Interviewer: The site on this phosphoesterase is mostly loops, with greasy phenylalanine and leucine side chains among charged ones. How does a binder cover the former while accommodating the latter?

Designer: That is the problem for this 87-residue helical minibinder. The structures here are models, so every effect on binding is a prediction rather than a measurement.

Interviewer: The target sequence is: MKLLILSDSHGWSDELKAVADKHRQEVDAIIHCGDSELPRDDRALEGMNIVRGNCDFGVDFPEDFIKTVGDFNVYVTHGHLYNVKMSYVSLTYRAEEVGAQLVCFGHSHVATSFQENGIVFVNPGSLRLPRNRKEQTYCLAYVRDDQIELTFLDRDGHEVTDLQRTYLR

The starting binder is: MSEIDKKILKKLRENPSFSSLSEESLKKVAKMLGVLFEEIIEAPPDDLPIAYERVFRLIKQYLKNPAQRYAAMAILEEVVEEYKKSQ

Predicted complex (target, then binder):
């Protein structure tokens, strides 16, 4: 199973659509972790599973969701409700509570991934406004029976190799 | 509510452009402006012009009344300046 994971596009419409269209034929789902700052009917959001971020005012996006593919549960939230700029403790408790195997979040604009209590967490970074590095990023997740492989790409589709990770299931 | 949110709420209550809003609506506006305050304060210097562009656009999307848009932007700028002076 292949997932396109992106976040924090902050008003980019054509640019967001371009990244999505590049990968749409190869992935099983597109996940946007919030702060699109776009209306629900924007064409860039077509076919995306999107959550509401802290800058998505008055837009009818869910605060979070679980996407189940076979036996694999993906929990998606923006992260602003869980203080992810300071600590991952609260988000980890939520992930355990909902039975997640992969957690996709955003908010901090810091591209990163880690594994805690057997759960994989990924922040694809900001497509527009990165923090702690200069690359504008997104992530491809390759979910297999025994592992989750995360490949981070810059806006131009070039691999950001120092962010590459493989986690055992 | 944060201390910044409470400060914004007080200024909203005192502003004639918001006199028709319920307390519930005023709190929603205050929380929105508090988020926009953080976007400005946390923006790296190179991103500051983009932060203000986004703030203006987001206020226009959320508040349809022109007088409220102007008053919200003025309150936000005032709170930002007061914060910077206190640092």
């Amino acid at each position: 199973m292949k997932l396109l994971i992106l976040s924090d596009s902050h008003g980019w419409s054509d640019e967001l659509k371009a990244v999505a269209d590049k990968h749409r034929q190869e992935v099983d789902a597109i996940i946007h972790c919030g702060d699109s700052e776009l209306p629900r009917d924007d064409r860039a959001l077509e076919g995306m599973n999107i959550v509401r971020g802290n800058c998505d005012f008055g837009v009818d996006f869910p605060e979070d969701f679980i996407k189940t593919v076979g036996d694999f549960n993906v929990y998606v939230t923006h992260g602003h409700l869980y203080n992810v700029k300071m600590s991952y403790v609260s988000l980890t408790y939520r992930a355990e509570e909902v039975g997640a195997q992969l957690v996709c979040f955003g908010h901090s604009h810091v591209a990163t991934s880690f594994q805690e209590n057997g759960i994989v967490f990924v922040n694809p970074g900001s497509l527009r406004l990165p923090r702690n590095r200069k690359e504008q990023t997104y992530c491809l997740a390759y979910v297999r029976d025994d592992q989750i492989e995360l490949t981070f790409l810059d806006r131009d589709g070039h691999e950001v190799t120092d962010l590459q990770r493989t986690y055992l299931r | 509510m944060s201390e910044i949110d409470k400060k914004i709420l007080k200024k909203l209550r005192e502003n004639p452009s918001f006199s028709s809003l319920s307390e519930e609506s005023l709190k929603k506006v205050a929380k929105m402006l508090g988020v926009l305050f953080e976007e400005i304060i946390e923006a790296p210097p190179d991103d500051l012009p983009i932060a203000y562009e986004r703030v203006f656009r987001l206020i226009k999307q959320y508040l349809k009344n022109p007088a409220q848009r102007y008053a919200a932007m003025a309150i936000l700028e005032e709170v930002v300046e007061e914060y910077k002076k206190s640092q």

Where does it sit?

Designer: The binder's Met32, Val35 and Leu36 on helix 2, with Leu58 and Tyr62 on helix 3, gather around target Phe57. Binder Arg54 and Arg57 pair with target Glu37, while binder Glu42 and Glu53 pair with target Lys85 and Arg128, respectively. Each variant is compared with the incumbent, the best design so far.

Interviewer: What happens with A43Y?

Designer: It scores far below the starting design. Binder Ala43, in the loop between helices 2 and 3, only grazes target Arg131. Tyrosine reaches target Leu129, but neighboring binder Pro44 loses its contact with Arg131, suggesting that the ring displaces the loop.

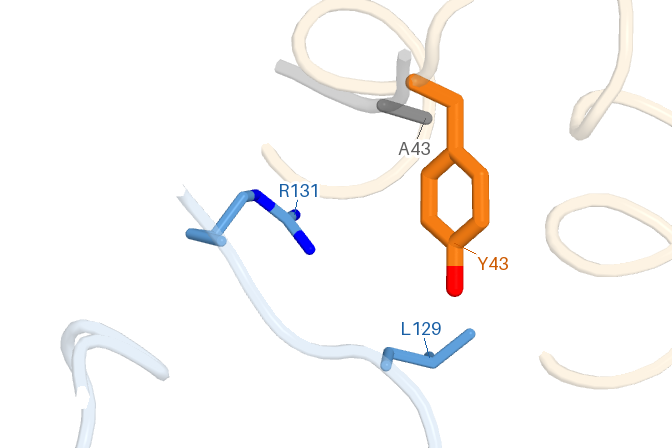
A43Y near target Leu129 and Arg131, with the old side chain gray, the new one orange and target residues blue. The close-ups each come from a single predicted structure, whose polar contacts are dashed; the text follows the consensus of the predictions, so the two can differ.

Interviewer: How about M32W, E42A and R54F together?

Designer: Predicted affinity falls sharply, and the binder has no reliable placement. The mutations enlarge a helix 2 side chain against target Phe57, remove the charge facing target Lys85, and replace binder Arg54. That helix 3 arginine hydrogen-bonds to target His10, lies against Leu129 and pairs with Glu37. Phenylalanine cannot supply those polar interactions, but no single mutation can be blamed.

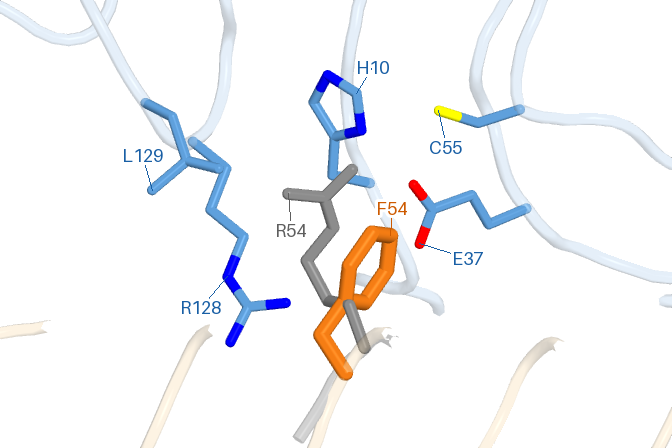
R54F, overlaid on the earlier pose, with target His10, Glu37, Cys55, Arg128 and Leu129.

Interviewer: And E39S, E42K and E53D?

Designer: This variant ranks far lower, with its position uncertain. Serine shortens the side chain touching target Cys55, lysine puts a positive charge opposite target Lys85, and aspartate has less reach toward target Arg128. Any of these could contribute.

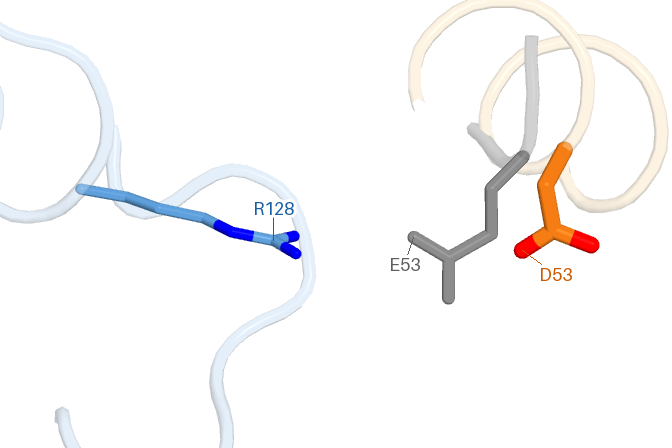
E53D, overlaid on the earlier pose, with target Arg128.

Interviewer: What does L58Y do?

Designer: The modelled interface deteriorates severely. Binder Leu58 on helix 3 fits against target Glu37 and Phe57. Tyrosine may be too large for that space, though without a dependable pose this remains an inference.

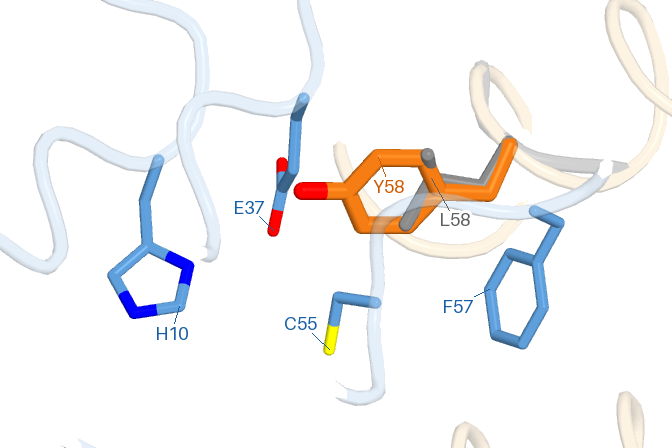
L58Y, overlaid on the earlier pose, with target His10, Glu37, Cys55 and Phe57.

Interviewer: What about E42Q?

Designer: It is computed to be strongly unfavorable. Glutamine keeps the size of binder Glu42, on helix 2, but lacks the charge for its salt bridge with target Lys85. No convincing pose emerges, so I cannot tell whether that loss is the cause.

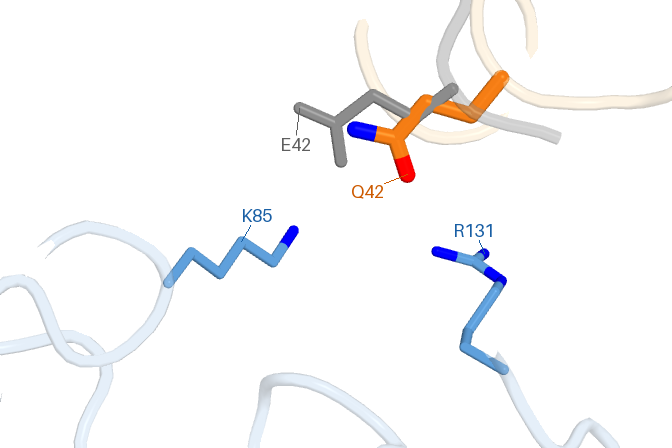
E42Q, overlaid on the earlier pose, with target Lys85 and Arg131.

Interviewer: How does I8A fare?

Designer: It scores above the starting design and becomes the incumbent. Neither isoleucine nor alanine at this helix 1 position keeps contact with the target. The effect may run through the binder's own fold, but the contacts do not explain it.

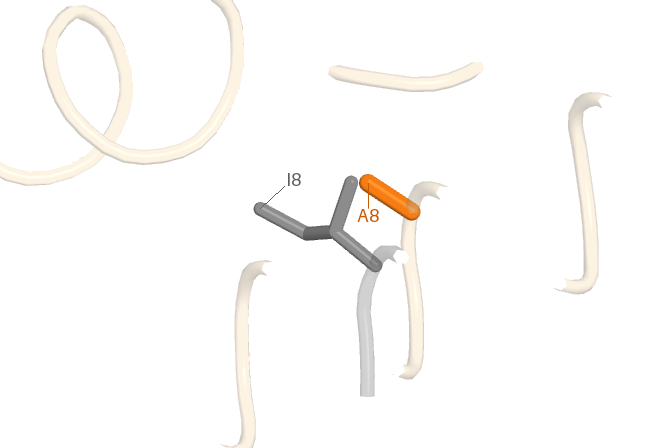
I8A, with no target residue close enough to draw.

Interviewer: What comes of adding K31E, D47E and R69D?

Designer: Predicted affinity rises, and all three are carried forward. On helix 3, binder Asp47 only brushes target Leu129, whereas the longer glutamate forms a salt bridge with target Arg131. Binder Tyr62 also gains contact with target Gly58. Binder positions 31, on helix 2, and 69, on helix 4, make no lasting target contact before or after. The binder becomes more negative, which might suit the site's basic residues, but this variant cannot apportion credit.

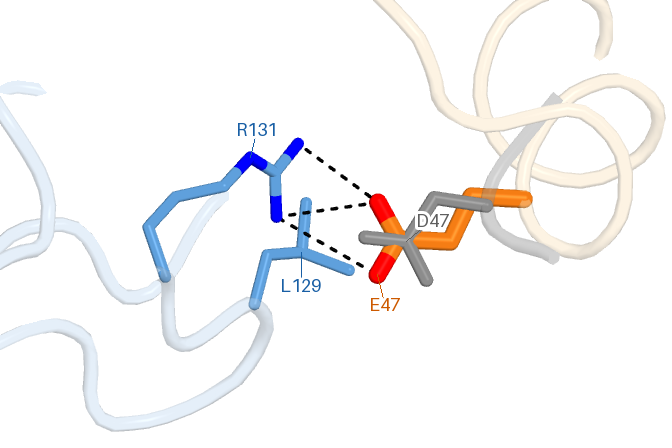
D47E with target Leu129 and Arg131.

Interviewer: And F56S?

Designer: The variant ranks higher and takes over as incumbent. Binder position 56 lies on helix 3, yet neither the ring nor the small polar serine steadily touches the target. Again, the contacts offer no explanation.

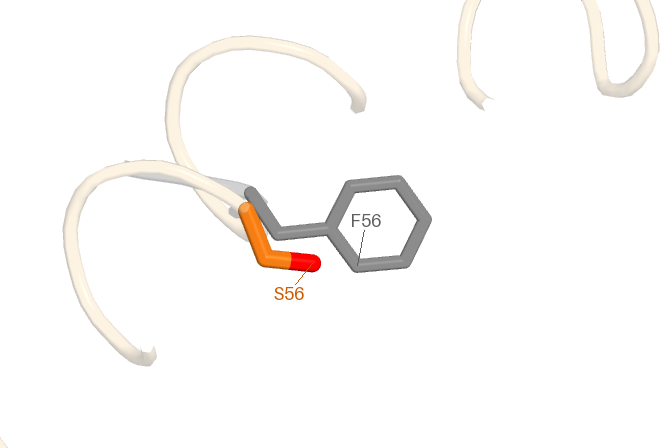
F56S, with no target residue close enough to draw.

Interviewer: What if E47D restores the aspartate?

Designer: It scores about level with the incumbent, so glutamate stays. The salt bridge to target Arg131 gives way to a glancing contact with target Leu129. That bridge therefore looks dispensable here, and is a doubtful explanation for the triple mutation's gain.

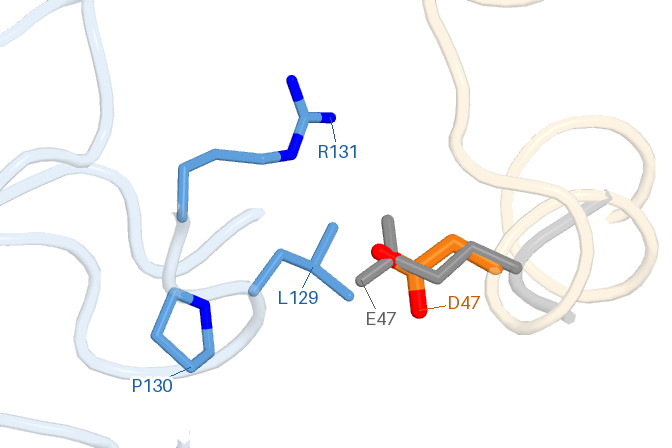
E47D with target Leu129, Pro130 and Arg131.

Interviewer: What does L58G do?

Designer: The modelled interface deteriorates. Glycine gives up leucine's contacts with target Glu37 and Phe57, and binder Arg57 loses its hydrogen bond to the Glu37 backbone. Glycine can also loosen a helix. Together with the tyrosine result, this suggests a space suited to a medium-sized hydrophobic side chain.

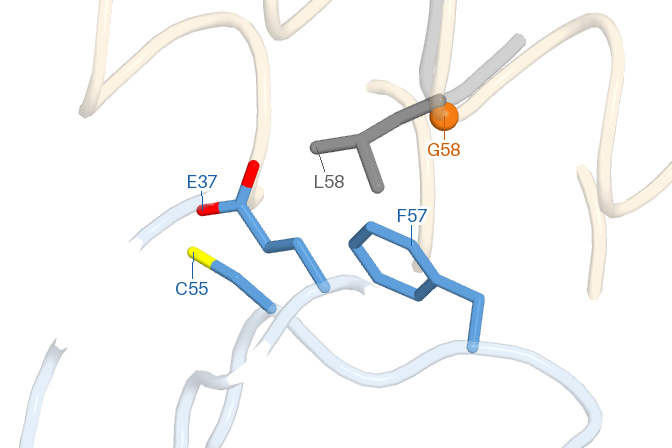
L58G with target Glu37, Cys55 and Phe57.

Interviewer: How about E42M?

Designer: Predicted affinity is essentially unchanged, and the incumbent stays. Methionine loses the salt bridge with target Lys85 and makes no steady contact in its place. So this design does not seem to need the charge. Glutamine fared much worse, but in the starting design, and the contacts cannot say whether the background or the side chain makes the difference.

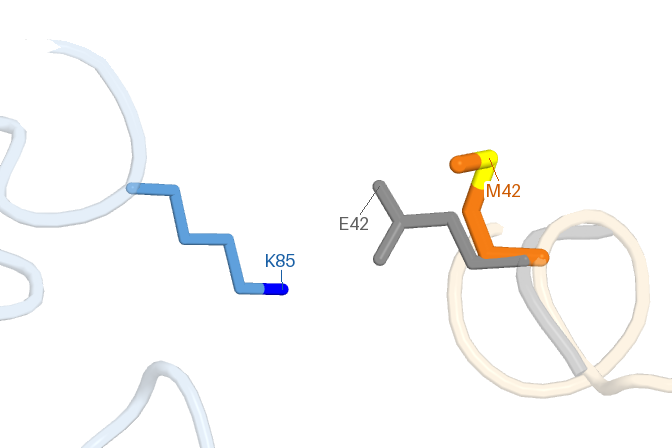
E42M with target Lys85.

Interviewer: And R57P?

Designer: It scores far below the incumbent. Binder Arg57 holds target Glu37 through both a salt bridge and a hydrogen bond to its backbone, despite lying near the like-charged target Arg128. Proline makes neither interaction and probably distorts helix 3 as well.

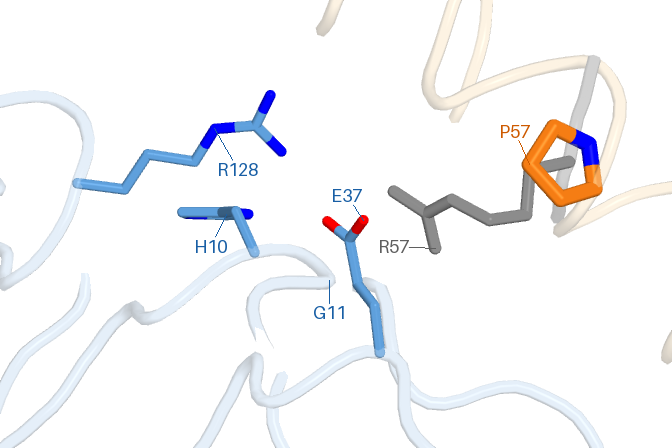
R57P with target His10, Gly11, Glu37 and Arg128.

Interviewer: What happens with L36V?

Designer: This mutation is computed to be unfavorable. Valine on helix 2 still touches target Phe57, as leucine does, but binder Ile50 loses target Leu129 and binder Tyr62 loses target Gly58. The shorter side chain may change how the helices seat themselves.

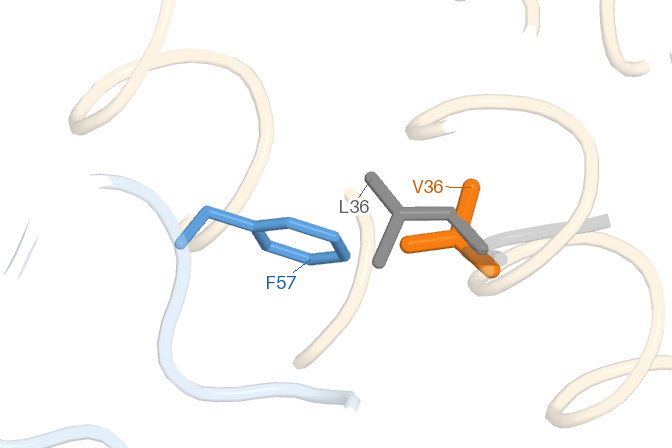
L36V with target Phe57.

Interviewer: How does E39Q compare?

Designer: It ranks about the same and is not kept. Both glutamate and glutamine on helix 2 rest against target Cys55, so this contact appears to depend more on shape than on charge.

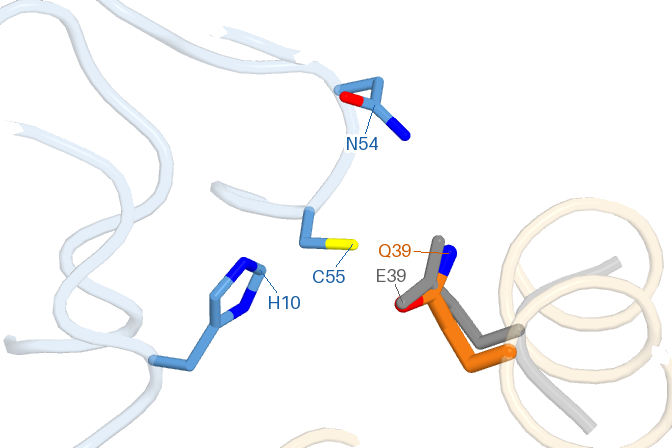
E39Q with target His10, Asn54 and Cys55.

Interviewer: What about L36A?

Designer: Predicted affinity falls steeply, and the binder's placement becomes unreliable. Alanine removes most of the side chain that meets target Phe57. The progression from leucine through valine to alanine suggests that hydrophobic reach matters here.

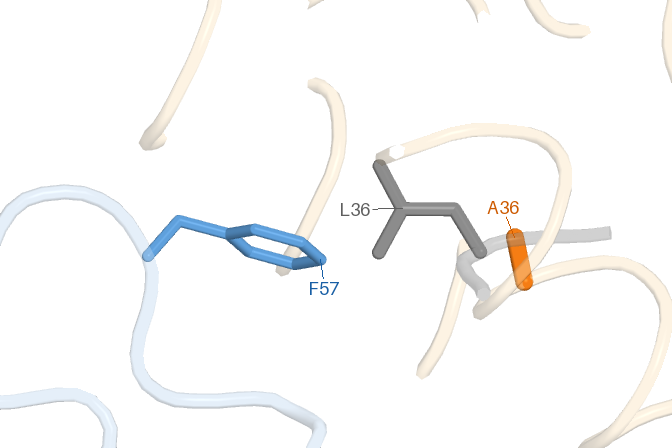
L36A, overlaid on the earlier pose, with target Phe57.

Interviewer: And E53F?

Designer: The variant ranks far lower. In the incumbent, binder Glu53 on helix 3 only skims target Arg128, and phenylalanine finds no steady contact. Binder Ile50 loses target Leu129, and binder Arg57 moves away from Arg128. The glutamate may help offset the neighboring positive charges, or the ring may shift the helix.

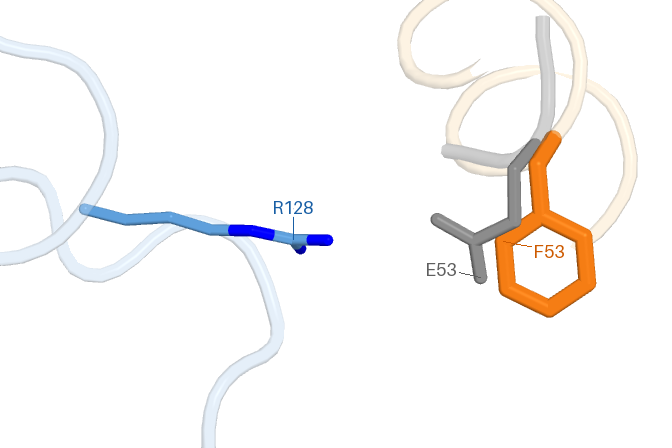
E53F with target Arg128.

Interviewer: Which design is best overall?

Designer: The one carrying I8A, K31E, D47E, F56S and R69D. It scores far above the start, with a confidently predicted interface, although only position 47 among these contacts the target.

Its sequence is: MSEIDKKALKKLRENPSFSSLSEESLKKVAEMLGVLFEEIIEAPPDELPIAYERVSRLIKQYLKNPAQDYAAMAILEEVVEEYKKSQ

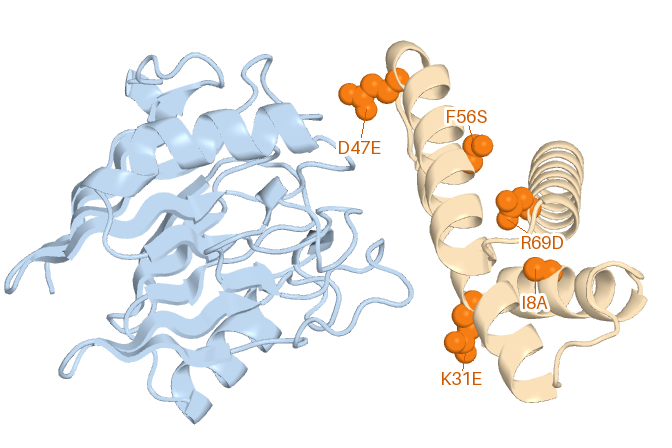
The final complex, with the target pale blue, the binder pale orange and side chains that differ from the start as orange spheres.

Interviewer: What does this target want from a binder?

Designer: The predictions favor a hydrophobic cradle for target Phe57, built from binder Met32, Val35, Leu36, Leu58 and Tyr62, with leucine preferred at 36 and 58. They favor keeping binder Arg54 and Arg57 facing target Glu37, although Arg54 is never changed alone. Binder Ile50 against target Leu129 and Pro44 against target Arg131 complete the surface.

The peripheral charges look more negotiable: the binder tolerates glutamine at 39, methionine at 42 and aspartate at 47, though glutamate is the safer choice at 42 and 53. The models argue against shrinking binder position 36, glycine at 58, proline at 57, and aromatic rings at 43, 53 or 58.